# Minibinder substitutions against an ephrin receptor-like domain protein

The target was the tyrosine-protein kinase ephrin type A/B receptor-like domain-containing protein from Neognathae.

Target sequence: MVCPAGYYCLPGTKAGNEYPCPVGTYSNRTGLRNPRECLPCPGGTFCASAGLVSPSGPCLPGYYCTLKARVPNPANDATGGLCPAGHYCPAGSNEPQPCPSGMFLPQSGMAYHNACLPCPGGKFCQGEGLMSVSGV

Starting binder: GGGVKIIKLSKKQQYKTFRFMEKMAKKDNNAKEHAKFARKQLKKKDFKIANIQINVALDFVKKMYPKEYKEFMKKNQ

Backbone model:
């Protein structure tokens, strides 16, 4: 029997469900021979279980997921994190989106562009991704 | 963030919490996003993923809206 999708089969495997693709990965193909052939969960998604044939879903608003995320809300590690100040992260973000020039955002964990605040009168905000005003 | 404690909620608890999240969605765009994704998972009957989303949503509300959180938890235990 061909190794099922979501699994890999090492030499001598007795059952197709013996070796699932690990959490943070998945496989939409059959016949995998080793865990390196499991696909990493793509950026903006997470893979919460072993043996997945597709990602579990998009990462939560206010977070971003880079690669191999195992949860929808990574803890500022190699797989993603909380959306940083100066940026917003809609659901399914693979990277933070900067607030545009003329705006700033002191809070982290924001999910929508309307969280970006306009630079107040008498000050300026030069460049993207600002957490505070540039000057007066 | 990723340090949110995930407690297994019954289907009934998930739907009850989803209705609370829809109420919070009127106040907060993050709460609105959580409600949208929870609705999708509950509609698909993917209660495992819905449970994760609801726990994260409750943690957000606990931190940002502690009065509303305490009222909801007291009323719904």
């Amino acid at each position: 029997m061909v190794c099922p999708a979501g699994y890999y089969c090492l030499p001598g495997t007795k059952a197709g469900n013996e070796y699932p693709c690990p959490v943070g990965t998945y496989s939409n193909r059959t016949g995998l021979r080793n865990p390196r052939e499991c696909l990493p969960c793509p950026g903006g998604t997470f893979c919460a279980s072993a043996g997945l044939v597709s990602p579990s879903g998009p990462c939560l608003p206010g977070y971003y997921c880079t690669l191999k995320a195992r949860v929808p809300n990574p803890a500022n590690d190699a797989t993603g994190g909380l959306c940083p100040a100066g940026h917003y992260c809609p659901a399914g973000s693979n990277e933070p989106q900067p607030c545009p020039s003329g705006m700033f955002l002191p809070q982290s964990g924001m999910a929508y562009h309307n969280a970006c605040l306009p630079c107040p009168g008498g000050k300026f905000c030069q460049g993207e991704g600002l957490m505070s005003v540039s000057g007066v | 963030g990723g340090g949110v404690k995930i407690i297994k909620l019954s289907k009934k608890q998930q739907y009850k919490t989803f209705r609370f999240m829809e109420k919070m969605a009127k106040k907060d765009n993050n709460a609105k996003e959580h409600a949208k994704f929870a609705r999708k998972q509950l509609k698909k009957k993917d209660f495992k993923i819905a449970n994760i989303q609801i726990n994260v949503a409750l943690d957000f509300v606990k931190k940002m809206y502690p009065k509303e959180y305490k009222e909801f938890m007291k009323k719904n235990q």

Every structure and binding outcome here was computed, and none was measured.

## Step 1: F37->Y

As a result of F37->Y, predicted affinity increased. The starting binder could not be placed reliably on the target. Y37, in the binder's second helix, hydrogen-bonded to the backbone of target P58 and packed against P58, C59, L60, P61 and A91. Tyrosine adds only a hydroxyl to phenylalanine, so that bond probably helped anchor the ring on this largely nonpolar patch. The substitution was carried forward.

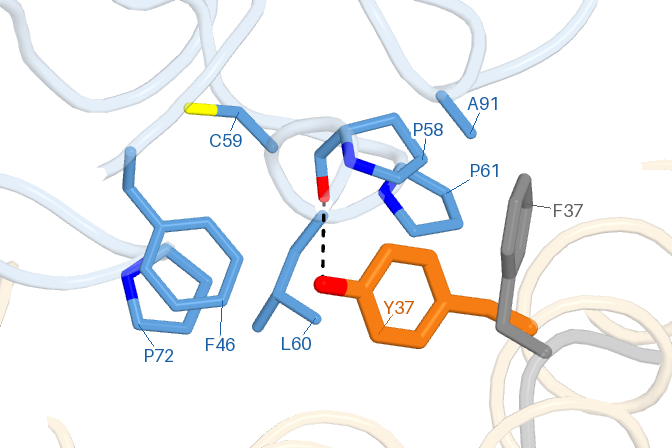
F37->Y near target P58, L60 and P61, with the old side chain gray, the new one orange and target residues blue. Here and below, any dashes link polar atoms that lie close in one sampled model; the text counts only contacts that most of the models share.

## Step 2: I52->T

I52->T was a probable impairment to modelled binding. I52, in the binder's third helix, had rested against target P72, whereas the variant had no dependable placement. Threonine is smaller and more polar, and likely covered the proline ring less well. I52 stayed.

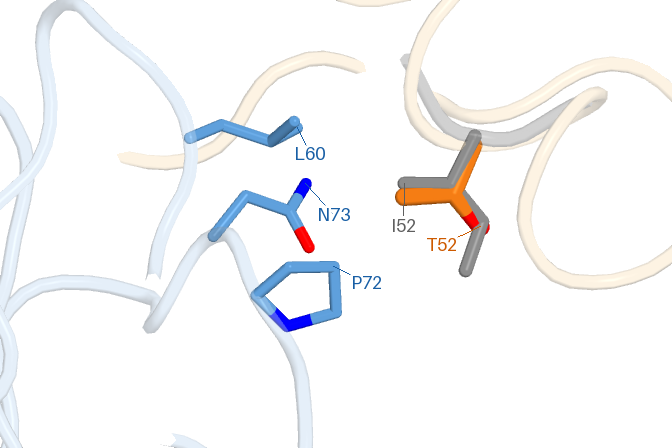
I52->T beside target L60, P72 and N73.

## Step 3: I52->M

For the binder carrying I52->M, predicted association was disfavored relative to the best design so far. Methionine kept the position nonpolar, yet the pose became uncertain. Packing against target P72 may depend on isoleucine's compact, branched shape, which was retained.

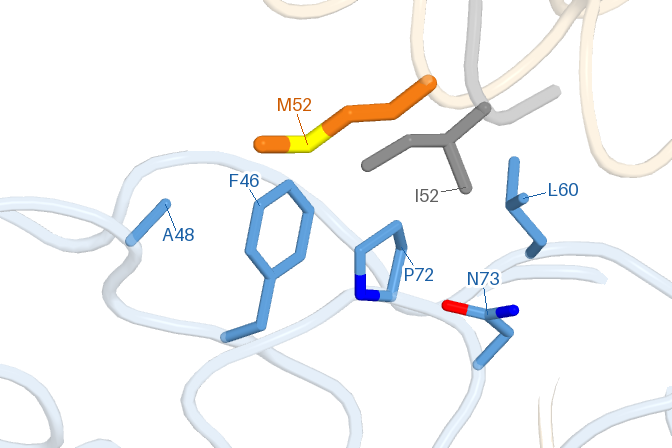
I52->M among target F46, L60 and P72.

## Step 4: E33->V

The E33->V variant was predicted to perform worse and was dropped. E33, in the binder's second helix, had lain against target P61, A111 and Y112; valine left the docking unresolved. It may have lacked the reach to span those residues, and its branching also suits helices less well.

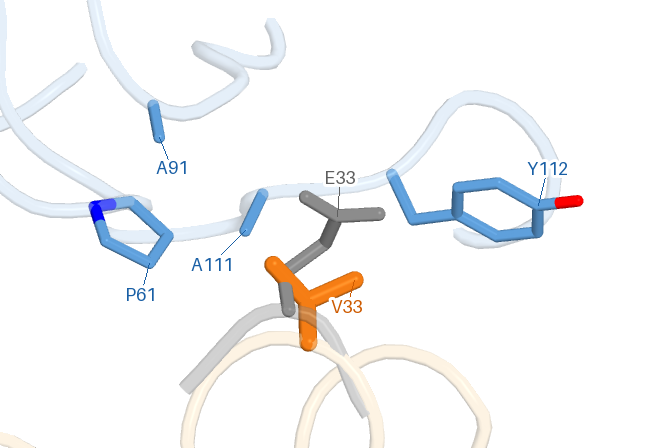
E33->V near target P61, A111 and Y112.

## Step 5: N30->D

With N30->D, the binder was predicted to hold the target far more loosely. N30, in its second helix, had hydrogen-bonded to the backbone of target A111 and Y112 and packed against Y112. Aspartate gave no credible arrangement. It has a similar shape but replaces the amide's hydrogen-bond donor with a negative charge, probably a poor match for backbone carbonyls. N30 was kept.

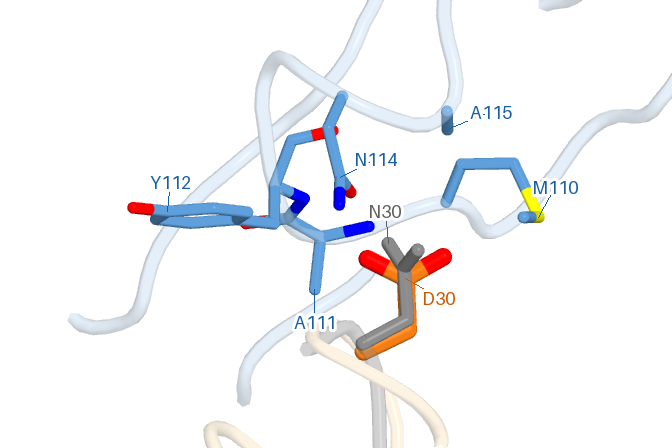
N30->D laid onto the earlier design's pose, by target M110, A111 and Y112.

## Step 6: N29->A

The N29->A variant was expected to bind less tightly than the best design so far and was set aside. Binder N29, also in the second helix, had touched target Y112 and N114. Alanine left the pose in doubt, perhaps because a methyl group could not replace the amide against those residues.

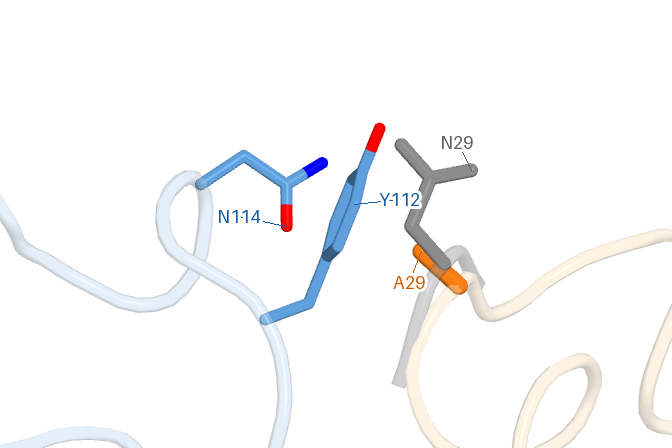
N29->A beside target Y112 and N114.

## Step 7: G1->F

As a result of G1->F, computed affinity decreased. G1, in the binder's N-terminal loop, had only grazed target Y63, N73 and A75, and the variant could not be placed with confidence. Such light contacts do not explain the loss, although a ring may have crowded the site. G1 stayed.

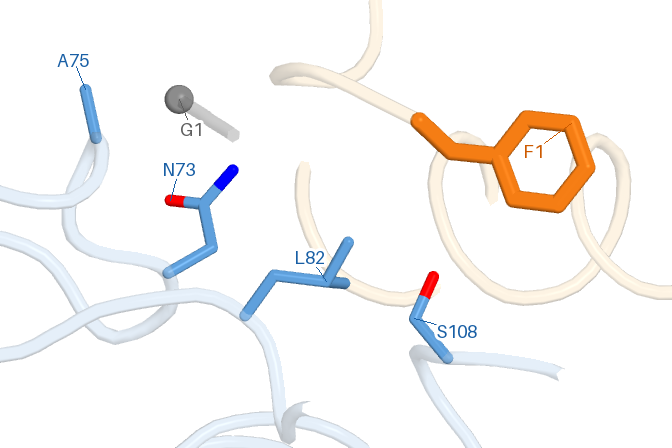
G1->F overlaid on the earlier pose, near target N73, A75 and L82.

## Step 8: Y37->A

Y37->A was a likely setback for predicted binding and was not kept. Alanine removed both the hydroxyl available to the backbone of target P58 and the ring that had covered P58 through P61 and A91. Either loss could account for the uncertain docking that followed.

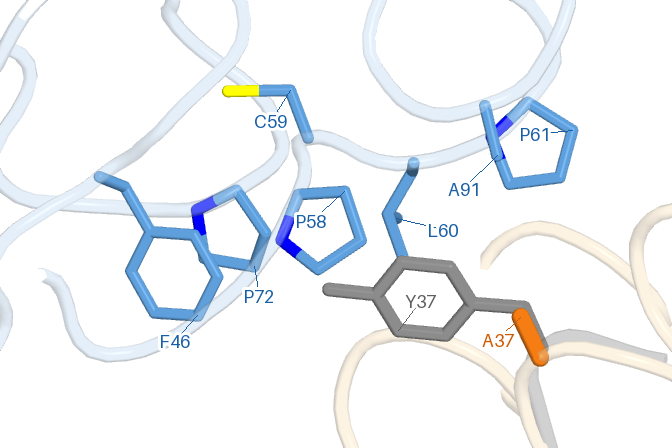
Y37->A overlaid on the earlier pose, facing target P58, P61 and A91.

## Step 9: G1->R

For the binder carrying G1->R, modelled association was disfavored, and glycine remained. Its faint contacts with target Y63, N73 and A75 gave way to an unreliable pose. Charged and aromatic replacements had now both fared worse, suggesting that size or backbone freedom mattered more than polarity.

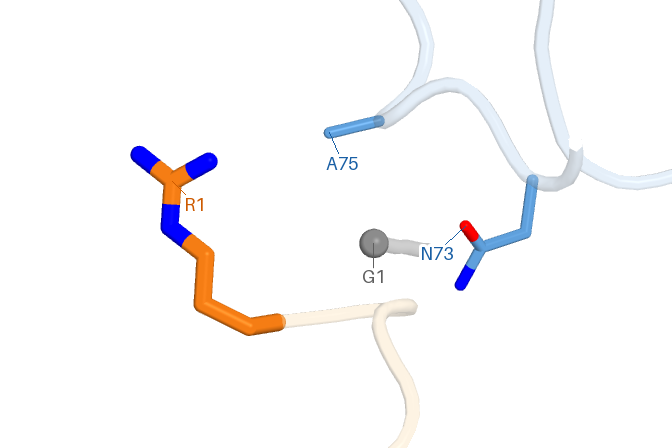
G1->R overlaid on the earlier pose, near target N73 and A75.

## Step 10: I49->W

Against the target, the I49->W variant performed worse in the prediction. I49, in the binder's third helix, had packed against target F46. Tryptophan could in principle stack with that ring, but no convincing complex emerged, possibly because the indole was too bulky. I49 was retained.

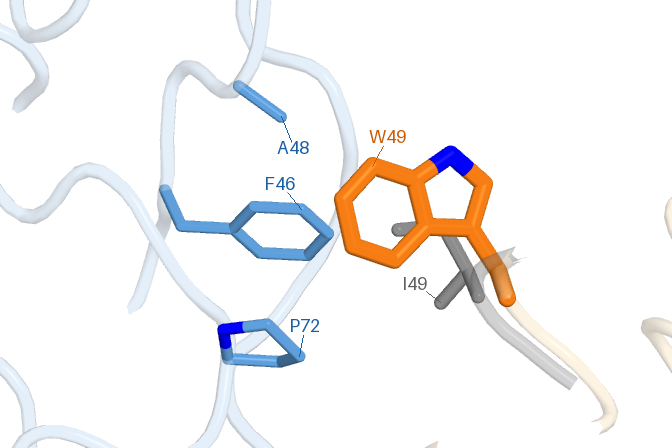
I49->W beside target F46, A48 and P72.

## Step 11: V56->F

With V56->F, modelled binding became far looser, and the substitution was discarded. V56, in the binder's third helix, had nestled against target L60 and Y63. Phenylalanine preserved the hydrophobic character but lost the defined pose, suggesting a space that fitted valine and could not take a ring.

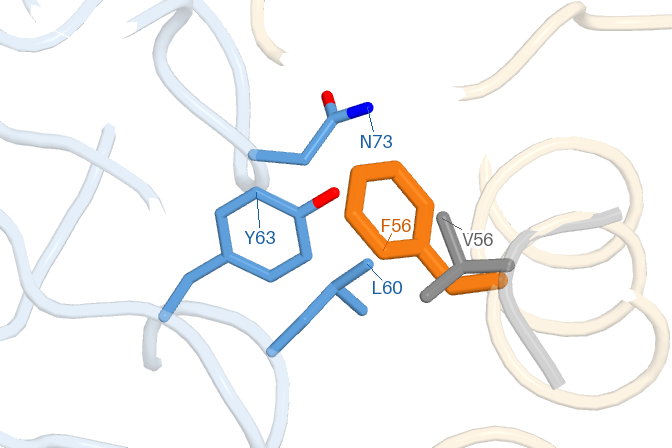
V56->F overlaid on the earlier pose, by target L60, Y63 and N73.

## Step 12: G2->L

The G2->L variant was predicted to bind less tightly and was dropped. G2, in the binder's terminal loop, had brushed target Y63, N73, P74 and A75. Leucine offered more nonpolar surface, yet its placement was uncertain. The contacts gave no clear reason.

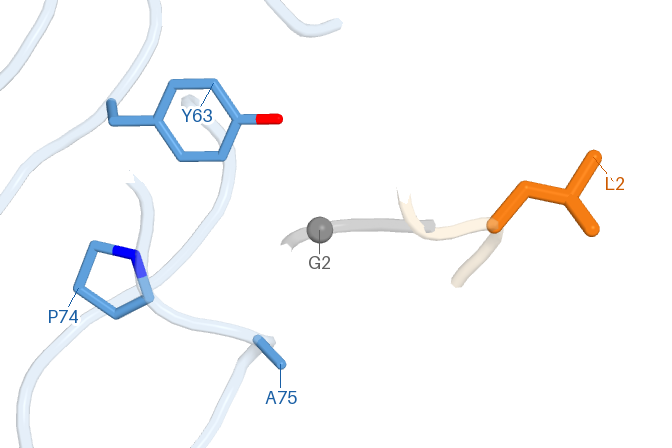
G2->L overlaid on the earlier pose, near target Y63, P74 and A75.

## Step 13: I52->Q

As a result of I52->Q, predicted affinity fell sharply. Isoleucine's contact with target P72 gave way to an unresolved interface, plausibly because a polar amide suited the proline ring poorly. Together with threonine and methionine, this suggested that both shape and hydrophobicity mattered. I52 stayed.

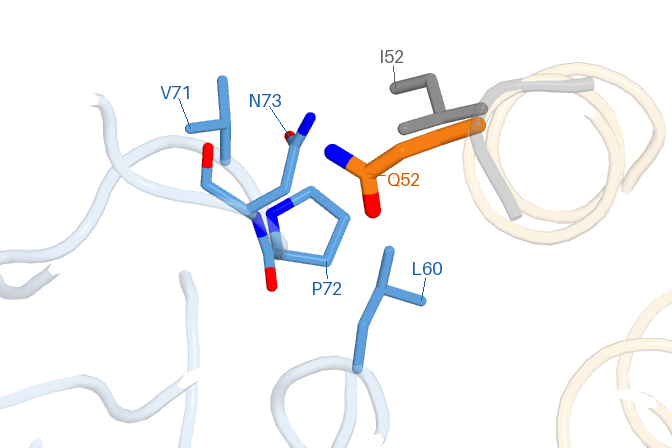
I52->Q overlaid on the earlier pose, by target L60, V71 and P72.

## Step 14: Y37->I

Y37->I was a probable impairment in the model, so tyrosine remained. Isoleucine was nonpolar like the patch around target L60 and P61, but its side chain could not hydrogen-bond to the P58 backbone. Like phenylalanine and alanine, it gave no trustworthy pose, strengthening the case for the hydroxyl.

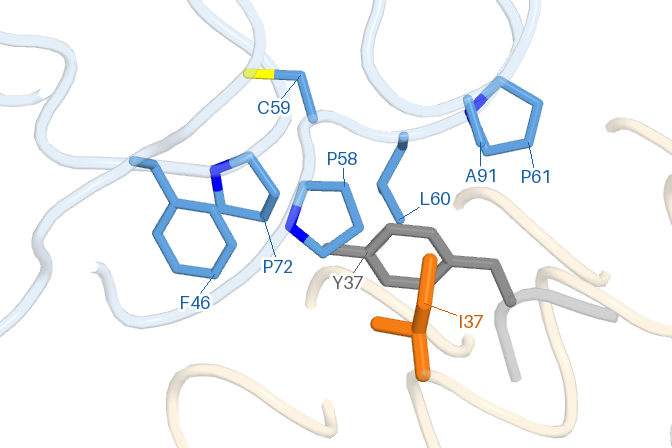
Y37->I facing target P58, L60, P61 and A91.

## Step 15: G2->Y

For the binder carrying G2->Y, predicted association was strongly disfavored, and glycine was kept. G2 had only skimmed target Y63 and N73 through A75, so lost packing hardly explains the doubtful docking. Tyrosine may have crowded the target or restricted the binder's loop.

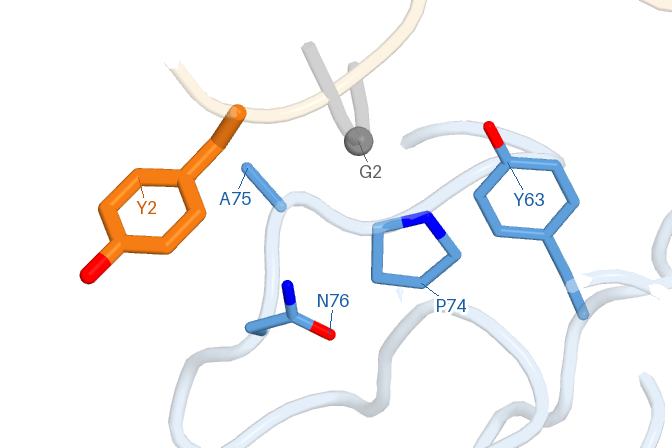
G2->Y overlaid on the earlier pose, near target Y63, P74 and A75.

## Step 16: G1->V

The G1->V variant was computed to perform worse than the best design so far and was set aside. Even this modest side chain, where glycine had lightly met target Y63, N73 and A75, left the pose uncertain. The binder's terminus may have needed to stay very small or flexible.

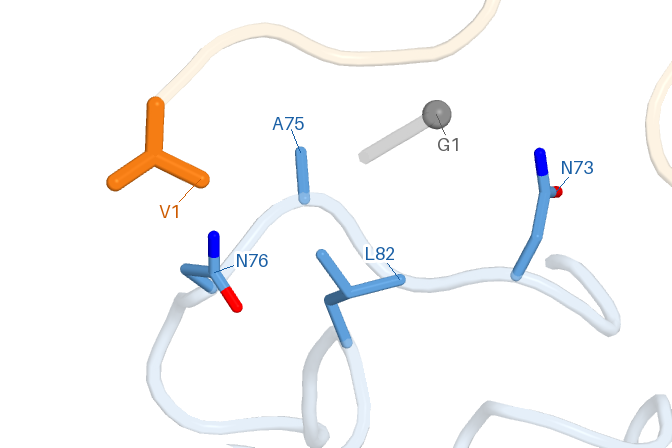
G1->V overlaid on the earlier pose, near target N73, A75 and L82.

## Step 17: G2->I

With G2->I, predicted binding loosened, and G2 stayed. Glancing contacts around target P74 again gave way to an unreliable placement. As with leucine and tyrosine, added bulk or lost flexibility was a possible cause.

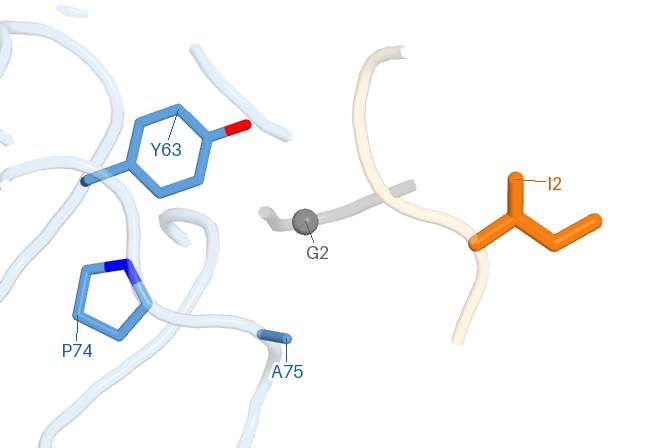
G2->I overlaid on the earlier pose, near target Y63, P74 and A75.

## Step 18: N29->V

The N29->V variant was expected to bind far less tightly and was discarded. Asparagine had lain against target Y112 and N114, while valine, like alanine, yielded no clear pose. Both removed the polar amide, and valine's branching may also have strained the binder's helix.

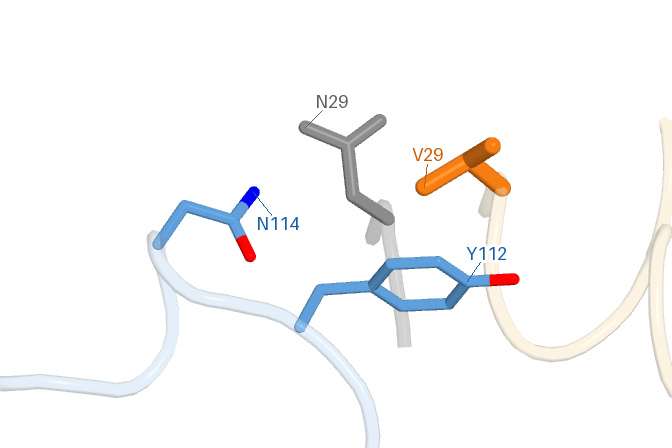
N29->V beside target Y112 and N114.

## Step 19: Q53->A

As a result of Q53->A, predicted affinity increased greatly. Q53, in the binder's third helix, had packed against target L60, which alanine scarcely reached. Added contact at this position therefore did not explain the gain. Removing a long polar side chain beside the leucine may have let neighboring residues seat better, and alanine also favors helices. The substitution was carried forward.

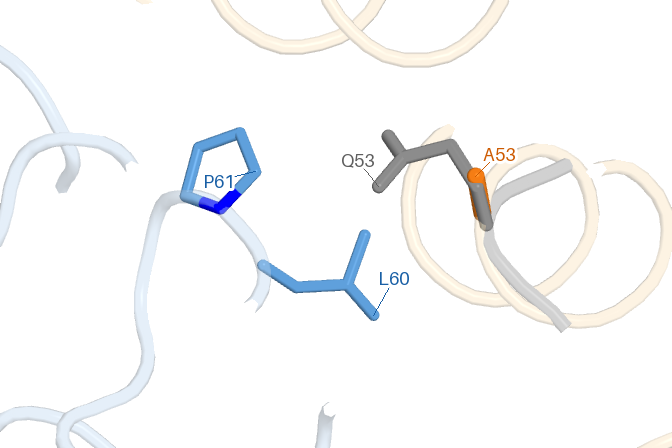
Q53->A beside target L60 and P61.

## F37->Y with Q53->A

The best design overall combined F37->Y and Q53->A. It had a confidently modelled interface and was predicted to bind far better than the start.

Final binder: GGGVKIIKLSKKQQYKTFRFMEKMAKKDNNAKEHAKYARKQLKKKDFKIANIAINVALDFVKKMYPKEYKEFMKKNQ

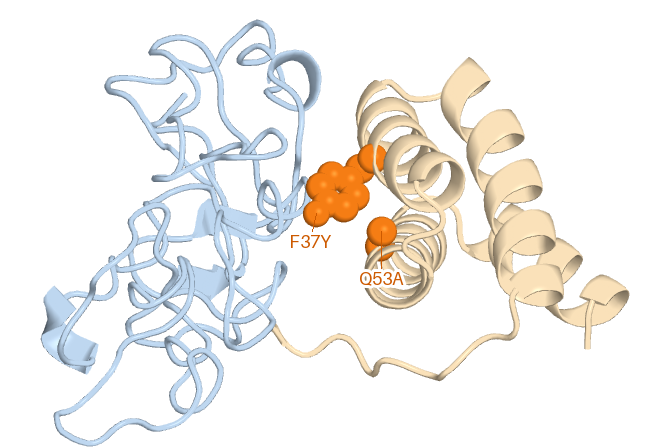
The final complex, with the target pale blue, the binder pale orange and binder side chains Y37 and A53 as orange spheres.

## What the predictions favored

The predictions favored two binder helices set against a surface made mostly of target loops. On the second helix, they preferred tyrosine at 37, whose ring covered target P58 through P61 while it bonded to the P58 backbone. They also preferred a neutral amide at binder N30, by the backbone of target A111 and Y112, and favored binder N29 and E33 over small nonpolar replacements against target Y112.

On the third helix, the favored residues were medium-sized, branched and hydrophobic: I49 against target F46 and P72, I52 against target P72, and V56 against target L60 and Y63. Alanine suited binder position 53 much better than glutamine. Binder H34 and F60 met target P61 and M110, respectively, but were never varied.

On the binder, the predictions disfavored aspartate at 30, losing the hydroxyl at 37, large aromatics at 49 and 56, polar or flexible replacements at 52, and bulkier residues in place of G1 and G2.